Biochemist: Which surface of the target, a bacterial DUF86 domain-containing protein, does this minibinder cover?

Structural biologist: A mostly helical face with adjoining loops, where nonpolar side chains lie among charged ones. Nothing here has been assayed: the structures and all effects on binding are computed predictions.

Biochemist: The target sequence is MPHREWRIRIEDILNAIERTKRHINGLSEDQFSKDEKTIDAVIHTFAIIGEAASCVPREIQKKHPTIPWLEMTDMRNFIIHEYFGVSTRVLWKTIHDDLPMAVPLLKELLK

The starting binder is RVRYIDVAFEAEDDDGRPLRAEVRISVDAETNEILDSPLSLYRALAREYRRHGVRIPSPAIRRRNRRAARAAAQRELAR

In silico complex, binder last:
């Protein structure tokens, strides 16, 4: 991928994280777990995050090994159980506890 | 409600050599569902890599280490 295009992928990740925050804004965990439209919207933003991360060239990923590229790629598949459907508890925890750690690392990359 | 279990297991360092890791796993107290995403496990294992003085491993090793952590948690929950 050309140099300029991989920066677009970083922006896509950051924008998808921000969209996720907007989708859940004002919801309690209990309200979220019952809101199928919001759950679907968040699953979609997680897919965007994973796809964008996978499209960042390996040489860039190697230069920035503290960014969890693979883990972002793997995230959607982990949340969707083939047998039980969507794990809303995992999804909620990921949004609040885990996604924020990626934001400053990704922003630093764009400087 | 969230409860925690501590698991010890054999992971791999950045050279693929054995490394004894200990991580705390978040579990749904009612269903015993493991609540840690790949990002949660990355963070927990990153602390273990630092504790052992090793570099963050390759993606393939990190995926195996996350799988090992989950397997150890599943075994603990099955007891």
């Amino acid at each position: 991928m050309p140099h300029r295009e991989w920066r677009i992928r970083i922006e896509d990740i950051l924008n998808a994280i921000e969209r996720t925050k907007r989708h859940i804004n004002g919801l309690s965990e209990d309200q979220f777990s019952k809101d199928e439209k919001t759950i679907d919207a968040v699953i979609h933003t997680f897919a965007i995050i994973g796809e964008a991360a996978s499209c960042v060239p390996r040489e860039i990923q190697k230069k920035h090994p503290t960014i969890p590229w693979l883990e972002m790629t793997d995230m959607r598949n982990f949340i969707i159980h083939e047998y039980f459907g969507v794990s809303t508890r995992v999804l909620w925890k990921t949004i609040h506890d885990d996604l924020p750690m990626a934001v400053p690392l990704l922003k630093e990359l764009l400087k | 409600r969230v409860r925690y279990i501590d698991v010890a297991f054999e992971a791999e360092d950045d050279d693929g050599r054995p490394l004894r890791a200990e991580v705390r796993i978040s579990v749904d107290a009612e269903t015993n569902e493991i609540l840690d995403s790949p990002l949660s496990l990355y963070r927990a294992l990153a602390r273990e890599y630092r504790r052992h003085g090793v570099r963050i491993p390759s993606p393939a090793i990190r995926r195996r280490n996350r799988r090992a952590a989950r397997a150890a948690a599943q075994r603990e929950l099955a007891r």

Its first helix lies against the target's Pro68, Met75 and Asp98. What does the binder substitution L39F do there?

Structural biologist: The mutant is predicted to bind more weakly. Leu39 nestles among the target's Pro68, Glu71, Met75, Asp98 and Leu99. Phenylalanine trades Glu71 and Leu99 for Met101 and Ala102, suggesting that the larger ring cannot settle where leucine does.

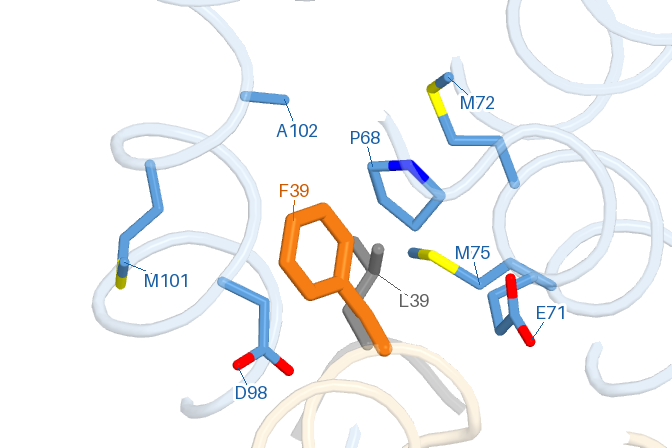
L39F near target Pro68, Met75 and Ala102, with the old side chain gray, the new one orange and target residues blue. Here and below, any dashes link polar atoms that lie close in one sampled model; the text goes by what most predictions agree on, which may be fewer bonds.

Biochemist: What about E48A, further along that helix?

Structural biologist: Predicted binding is improved, making this the best design so far. Neither residue keeps a steady hold on the target, so contacts don't explain the gain. Alanine may simply favor the helix.

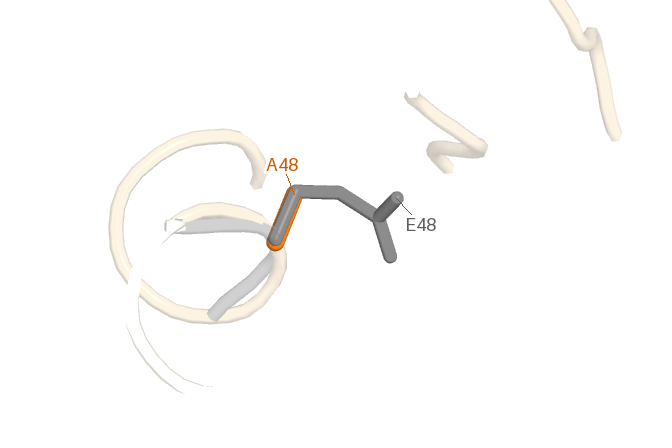
E48A, with no target residue close enough to draw.

Biochemist: With Ala48 in place, how does L39P fare?

Structural biologist: It is predicted to be very harmful. Leucine's packing disappears, the binder shifts, and its Ser40 loses a hydrogen bond to the target's Asp98. Proline probably lacks the reach to fill leucine's place, and it constrains the backbone too.

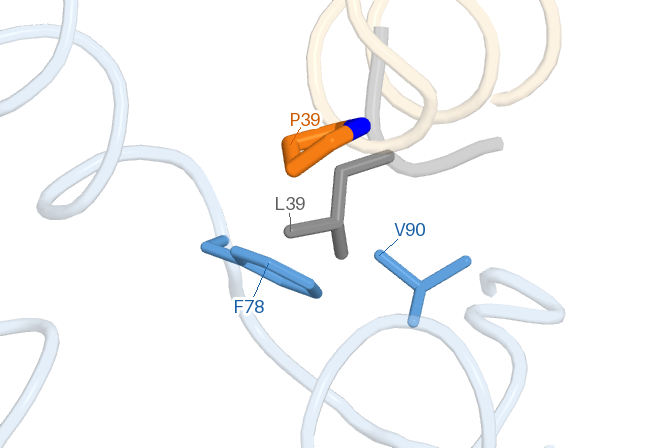
L39P with target Phe78 and Val90, the old binder laid onto the new pose.

Biochemist: And D36S, in the loop before that helix?

Structural biologist: The modelled interface deteriorates. Asp36 forms a salt bridge with the target's Lys93, whereas serine only grazes target Phe78. New hydrogen bonds form nearby, but the binder's Ser40 lets go of Lys93 and Asp98. The acid may help organize this polar cluster.

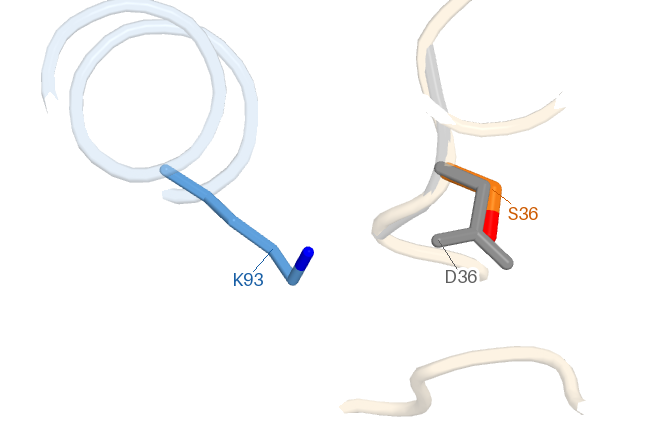
D36S beside target Lys93.

Biochemist: What happens with D28S, on the second strand?

Structural biologist: Predicted binding is sharply reduced. Asp28 pairs with the target's Arg89, and with serine the binder has no reliable placement. That salt bridge looks like an anchor, though the uncertain structure cannot show what else changes.

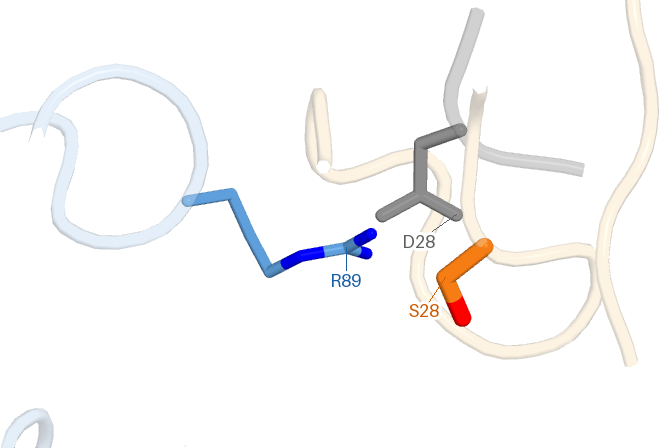
D28S near target Arg89, the mutant laid onto the earlier pose.

Biochemist: How does L39Y compare with the best design so far?

Structural biologist: It is predicted to bind far more weakly. Tyrosine hydrogen-bonds to the backbone of the target's Ala102 but gives up leucine's contacts with Glu71 and Leu99, while the binder's Tyr42 and Arg43 lose some packing. As with phenylalanine, I infer that the ring is too bulky.

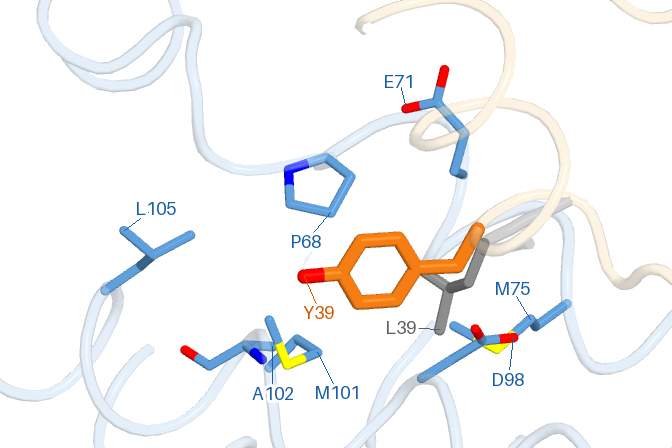
L39Y among target Pro68, Met75, Asp98 and Ala102.

Biochemist: What does Y42F do, a helical turn away?

Structural biologist: The modelled interface improves, and this becomes the best design so far. Tyr42 hydrogen-bonds to the backbone of the target's Pro65 and Thr66. Phenylalanine loses those bonds and the contact with Met101, but packs against Thr66, Pro68 and Glu71, while the binder's Leu39 now reaches target Met72. Perhaps the hydroxyl's bonds do not repay the cost of stripping away its water.

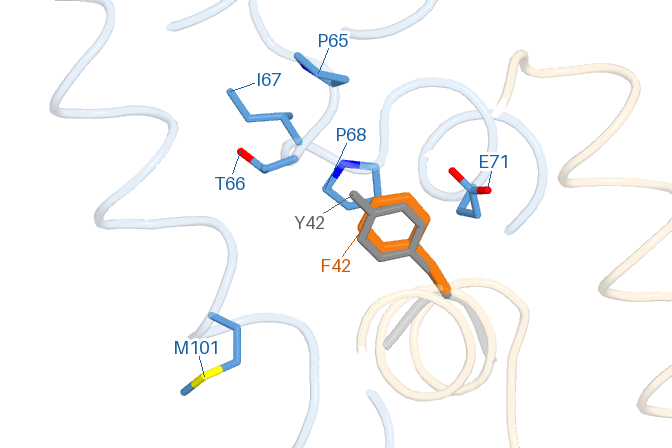
Y42F beside target Pro65, Thr66, Pro68 and Glu71.

Biochemist: Carrying Ala48 and Phe42 forward, what about S40A?

Structural biologist: It is predicted to be strongly deleterious. Ser40 hydrogen-bonds to the target's Lys93 and Asp98, which alanine merely brushes. This hydroxyl seems valuable, plausibly because it can accept a bond from lysine while donating one to aspartate.

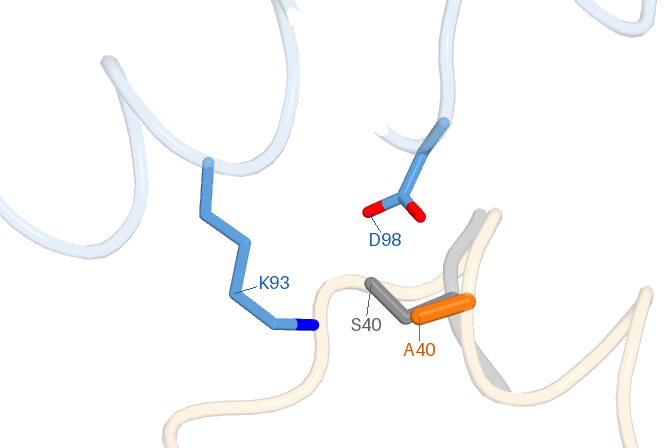
S40A beside target Lys93 and Asp98.

Biochemist: And R63I, in the second helix?

Structural biologist: That mutant is predicted to bind more weakly. Arg63 lies against the target's Leu70 and forms a salt bridge with Asp74. Isoleucine keeps only the Leu70 contact, so nonpolar packing there appears insufficient by itself.

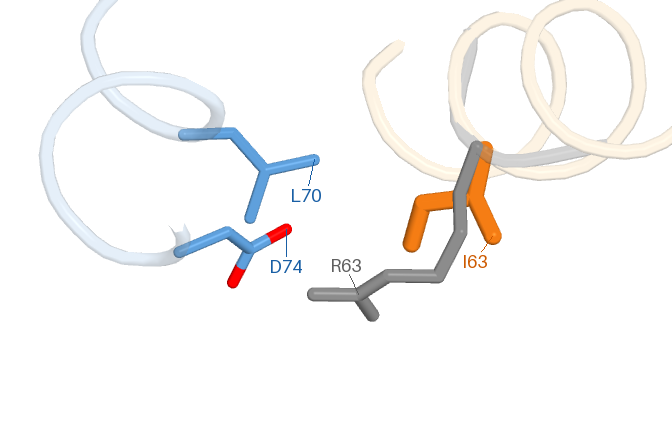
R63I near target Leu70 and Asp74.

Biochemist: What comes of P38F, at the start of the first helix?

Structural biologist: The modelled interface deteriorates badly. Pro38 fits against the target's Glu71, Asp74, Met75 and Phe78, but the mutant finds no dependable binding position. Proline is compact and starts helices well; phenylalanine probably crowds this spot.

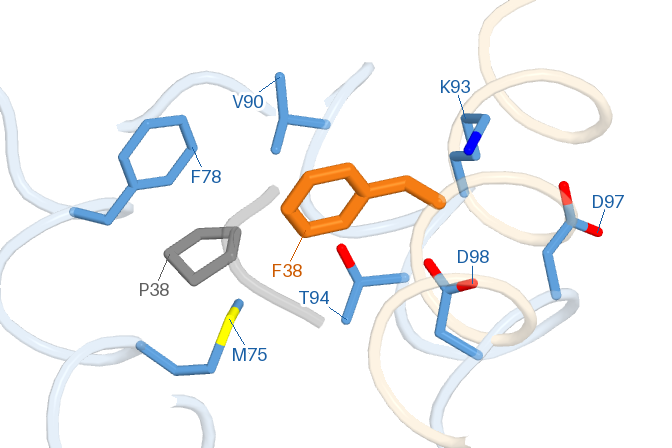
P38F near target Met75, Phe78 and Thr94, the mutant laid onto the earlier pose.

Biochemist: How about R43L, in the same helix?

Structural biologist: Predicted binding is reduced. Arg43 hydrogen-bonds to the backbone of the target's Asp97, forms a salt bridge with Asp98, and rests on Asp98 and Met101. Leucine retains the packing but apparently offers nothing to replace the polar interactions.

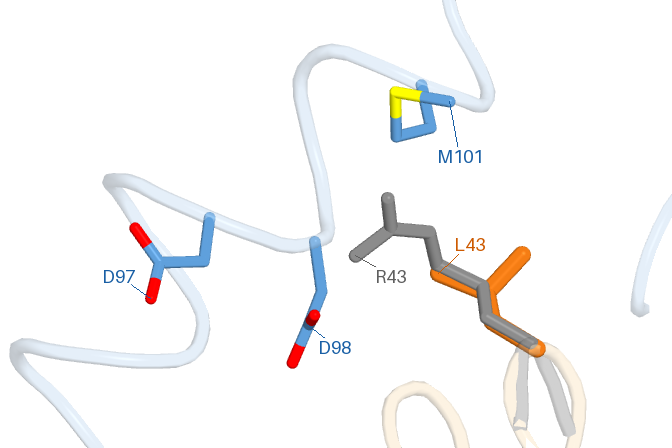
R43L near target Asp97, Asp98 and Met101.

Biochemist: What does R63Y give?

Structural biologist: Predicted binding is essentially unchanged, so arginine stays. Tyrosine only skims the target's Leu70 and Asp74, which suggests the salt bridge is dispensable. The contacts don't explain why it fares better than isoleucine.

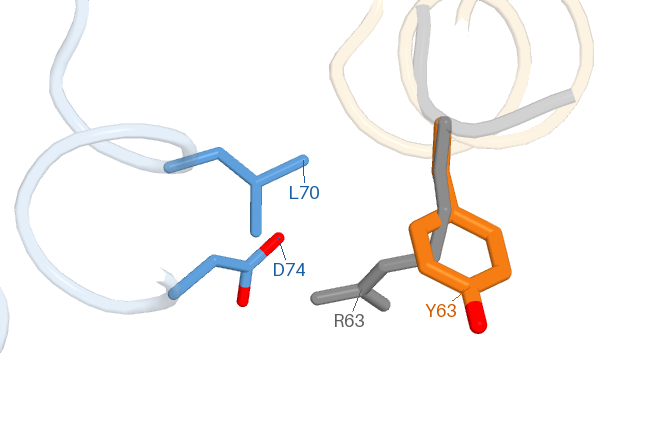
R63Y near target Leu70 and Asp74.

Biochemist: And S37A, just before the first helix?

Structural biologist: It is predicted to be very harmful. Ser37 touches the target's Met75 and hydrogen-bonds to Thr94; with alanine, the binder's placement becomes uncertain. Serines in such positions often cap a helix, so the hydroxyl may support both fold and interface.

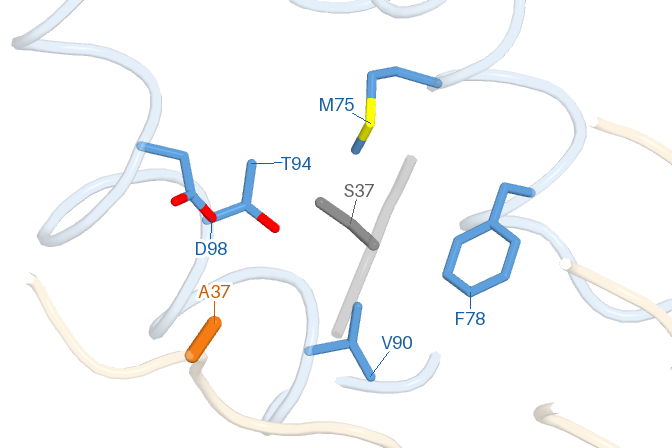
S37A near target Met75 and Thr94, the mutant laid onto the earlier pose.

Biochemist: What is the effect of L39I?

Structural biologist: It is predicted to be about neutral, and leucine is kept. Isoleucine misses the target's Met72 but preserves packing with Pro68, Glu71, Met75 and Asp98. Taken with the aromatic and proline mutants, this points to a site suited to a medium-sized aliphatic side chain.

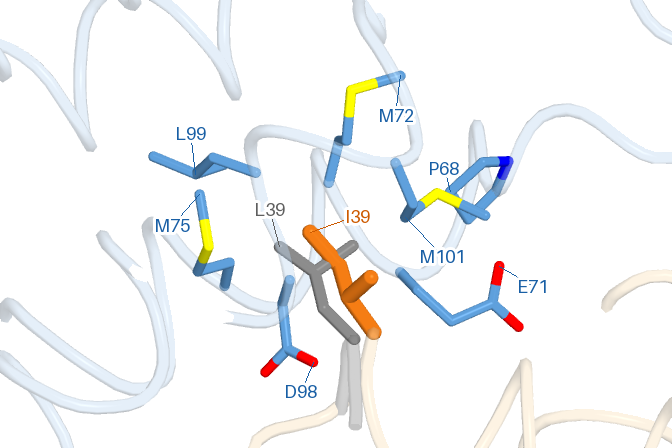
L39I among target Pro68, Glu71, Met72, Met75 and Asp98.

Biochemist: And R43F?

Structural biologist: It is predicted to be harmless, with no clear gain, so Arg43 remains. The salt bridge and backbone hydrogen bond go, but the ring spreads over the target's Pro68, Asp98, Met101 and Ala102. That packing, broader than leucine manages here, may compensate.

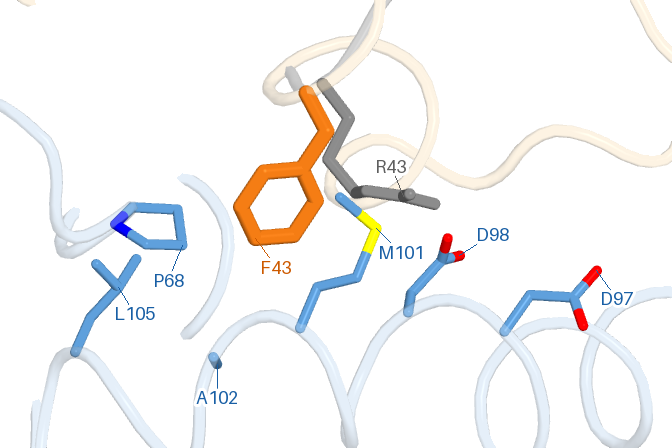
R43F near target Pro68, Asp98, Met101 and Ala102.

Biochemist: How does D28A fare?

Structural biologist: The mutant is predicted to bind much more weakly. Alanine cannot pair with the target's Arg89, and the binder again lacks a trustworthy position. Since neither a small polar nor a small nonpolar residue serves, the negative charge is probably what matters.

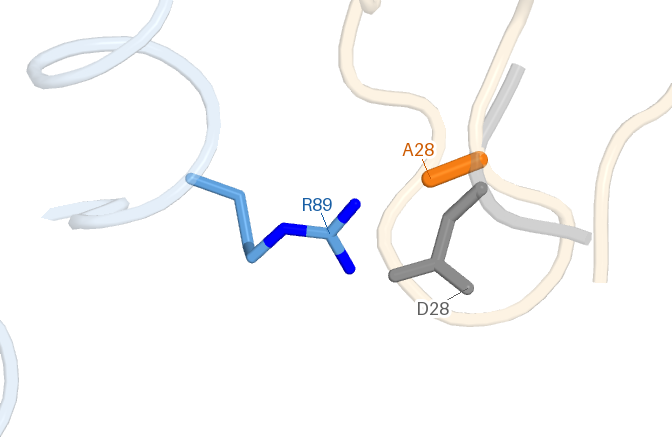
D28A near target Arg89, the mutant laid onto the earlier pose.

Biochemist: What about R63S?

Structural biologist: It is predicted to be deleterious. Serine loses the salt bridge to the target's Asp74 and hardly reaches Leu70. With tyrosine tolerated and isoleucine not, a long side chain with a polar tip may be preferred, though that is tentative.

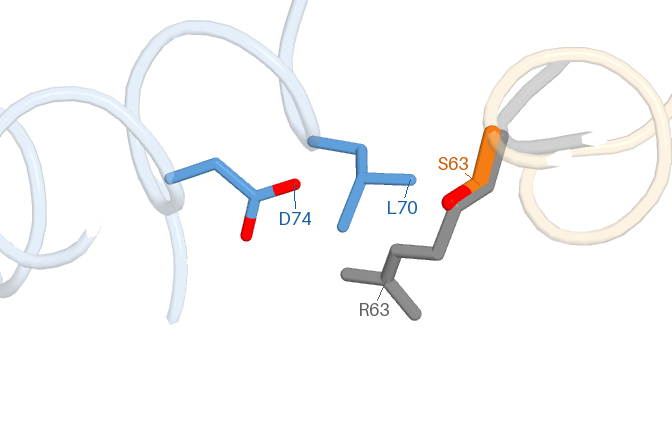
R63S near target Leu70 and Asp74.

Biochemist: What does E33Y do, in the loop after the second strand?

Structural biologist: Predicted binding is greatly reduced. Glu33 hydrogen-bonds to the target's Ser87, while tyrosine makes no lasting contact. That bond may secure this edge of the interface, though the lost charge or added bulk could also contribute.

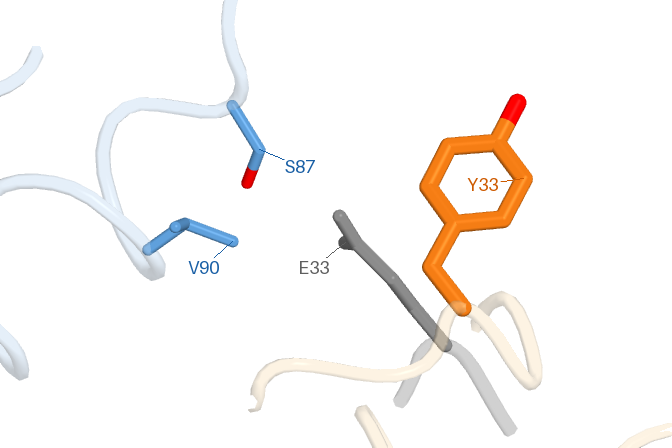
E33Y near target Ser87 and Val90.

Biochemist: And F42L?

Structural biologist: The modelled interface deteriorates markedly. Leucine still meets the target's Pro68 and Glu71, but loses Thr66, as does the binder's Ile56. An aromatic ring seems necessary to span this patch and support the neighboring packing.

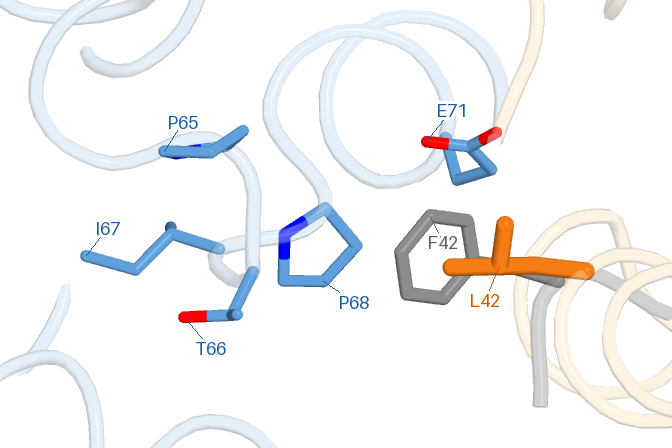
F42L near target Thr66, Pro68 and Glu71.

Biochemist: Which design comes out best overall?

Structural biologist: The one combining E48A and Y42F. It is predicted to bind far more tightly than the starting binder, and its interface is modelled with confidence.

Its sequence is RVRYIDVAFEAEDDDGRPLRAEVRISVDAETNEILDSPLSLFRALARAYRRHGVRIPSPAIRRRNRRAARAAAQRELAR

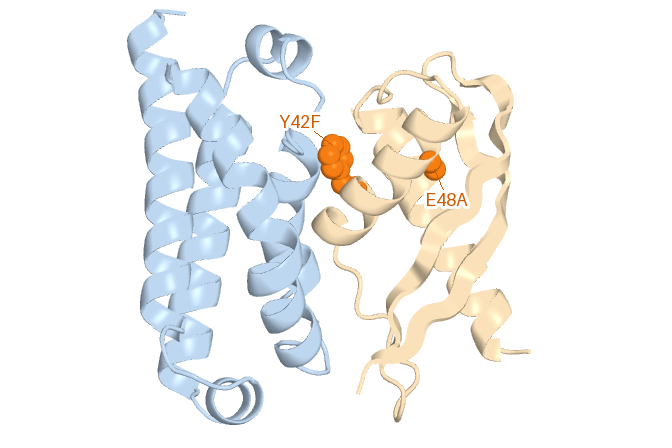
The final complex, with the target pale blue, the binder pale orange and the substituted side chains as orange spheres.

Biochemist: So what does this target want from a binder?

Structural biologist: The predictions favor a closely fitted nonpolar core on the first helix: compact proline at binder position 38, leucine or isoleucine at 39 against target Pro68 and Met75, and phenylalanine at 42 over the target's Thr66 and Pro68.

Around that core, they favor specific polar partners. The binder's Asp28 and Asp36 meet target Arg89 and Lys93, and its Glu33 meets Ser87. Binder Ser37 bonds to target Thr94, and binder Ser40 to Lys93 and Asp98. There is more freedom at binder position 43, which takes arginine or phenylalanine, and at 63, which takes arginine or tyrosine. Away from the contacts, alanine is preferred to glutamate at 48.

The predictions argue against aromatic bulk at 33, 38 or 39, proline at 39, leucine at 42 or 43, isoleucine or serine at 63, and removing the acids or serine hydroxyls that hold the polar side of the interface.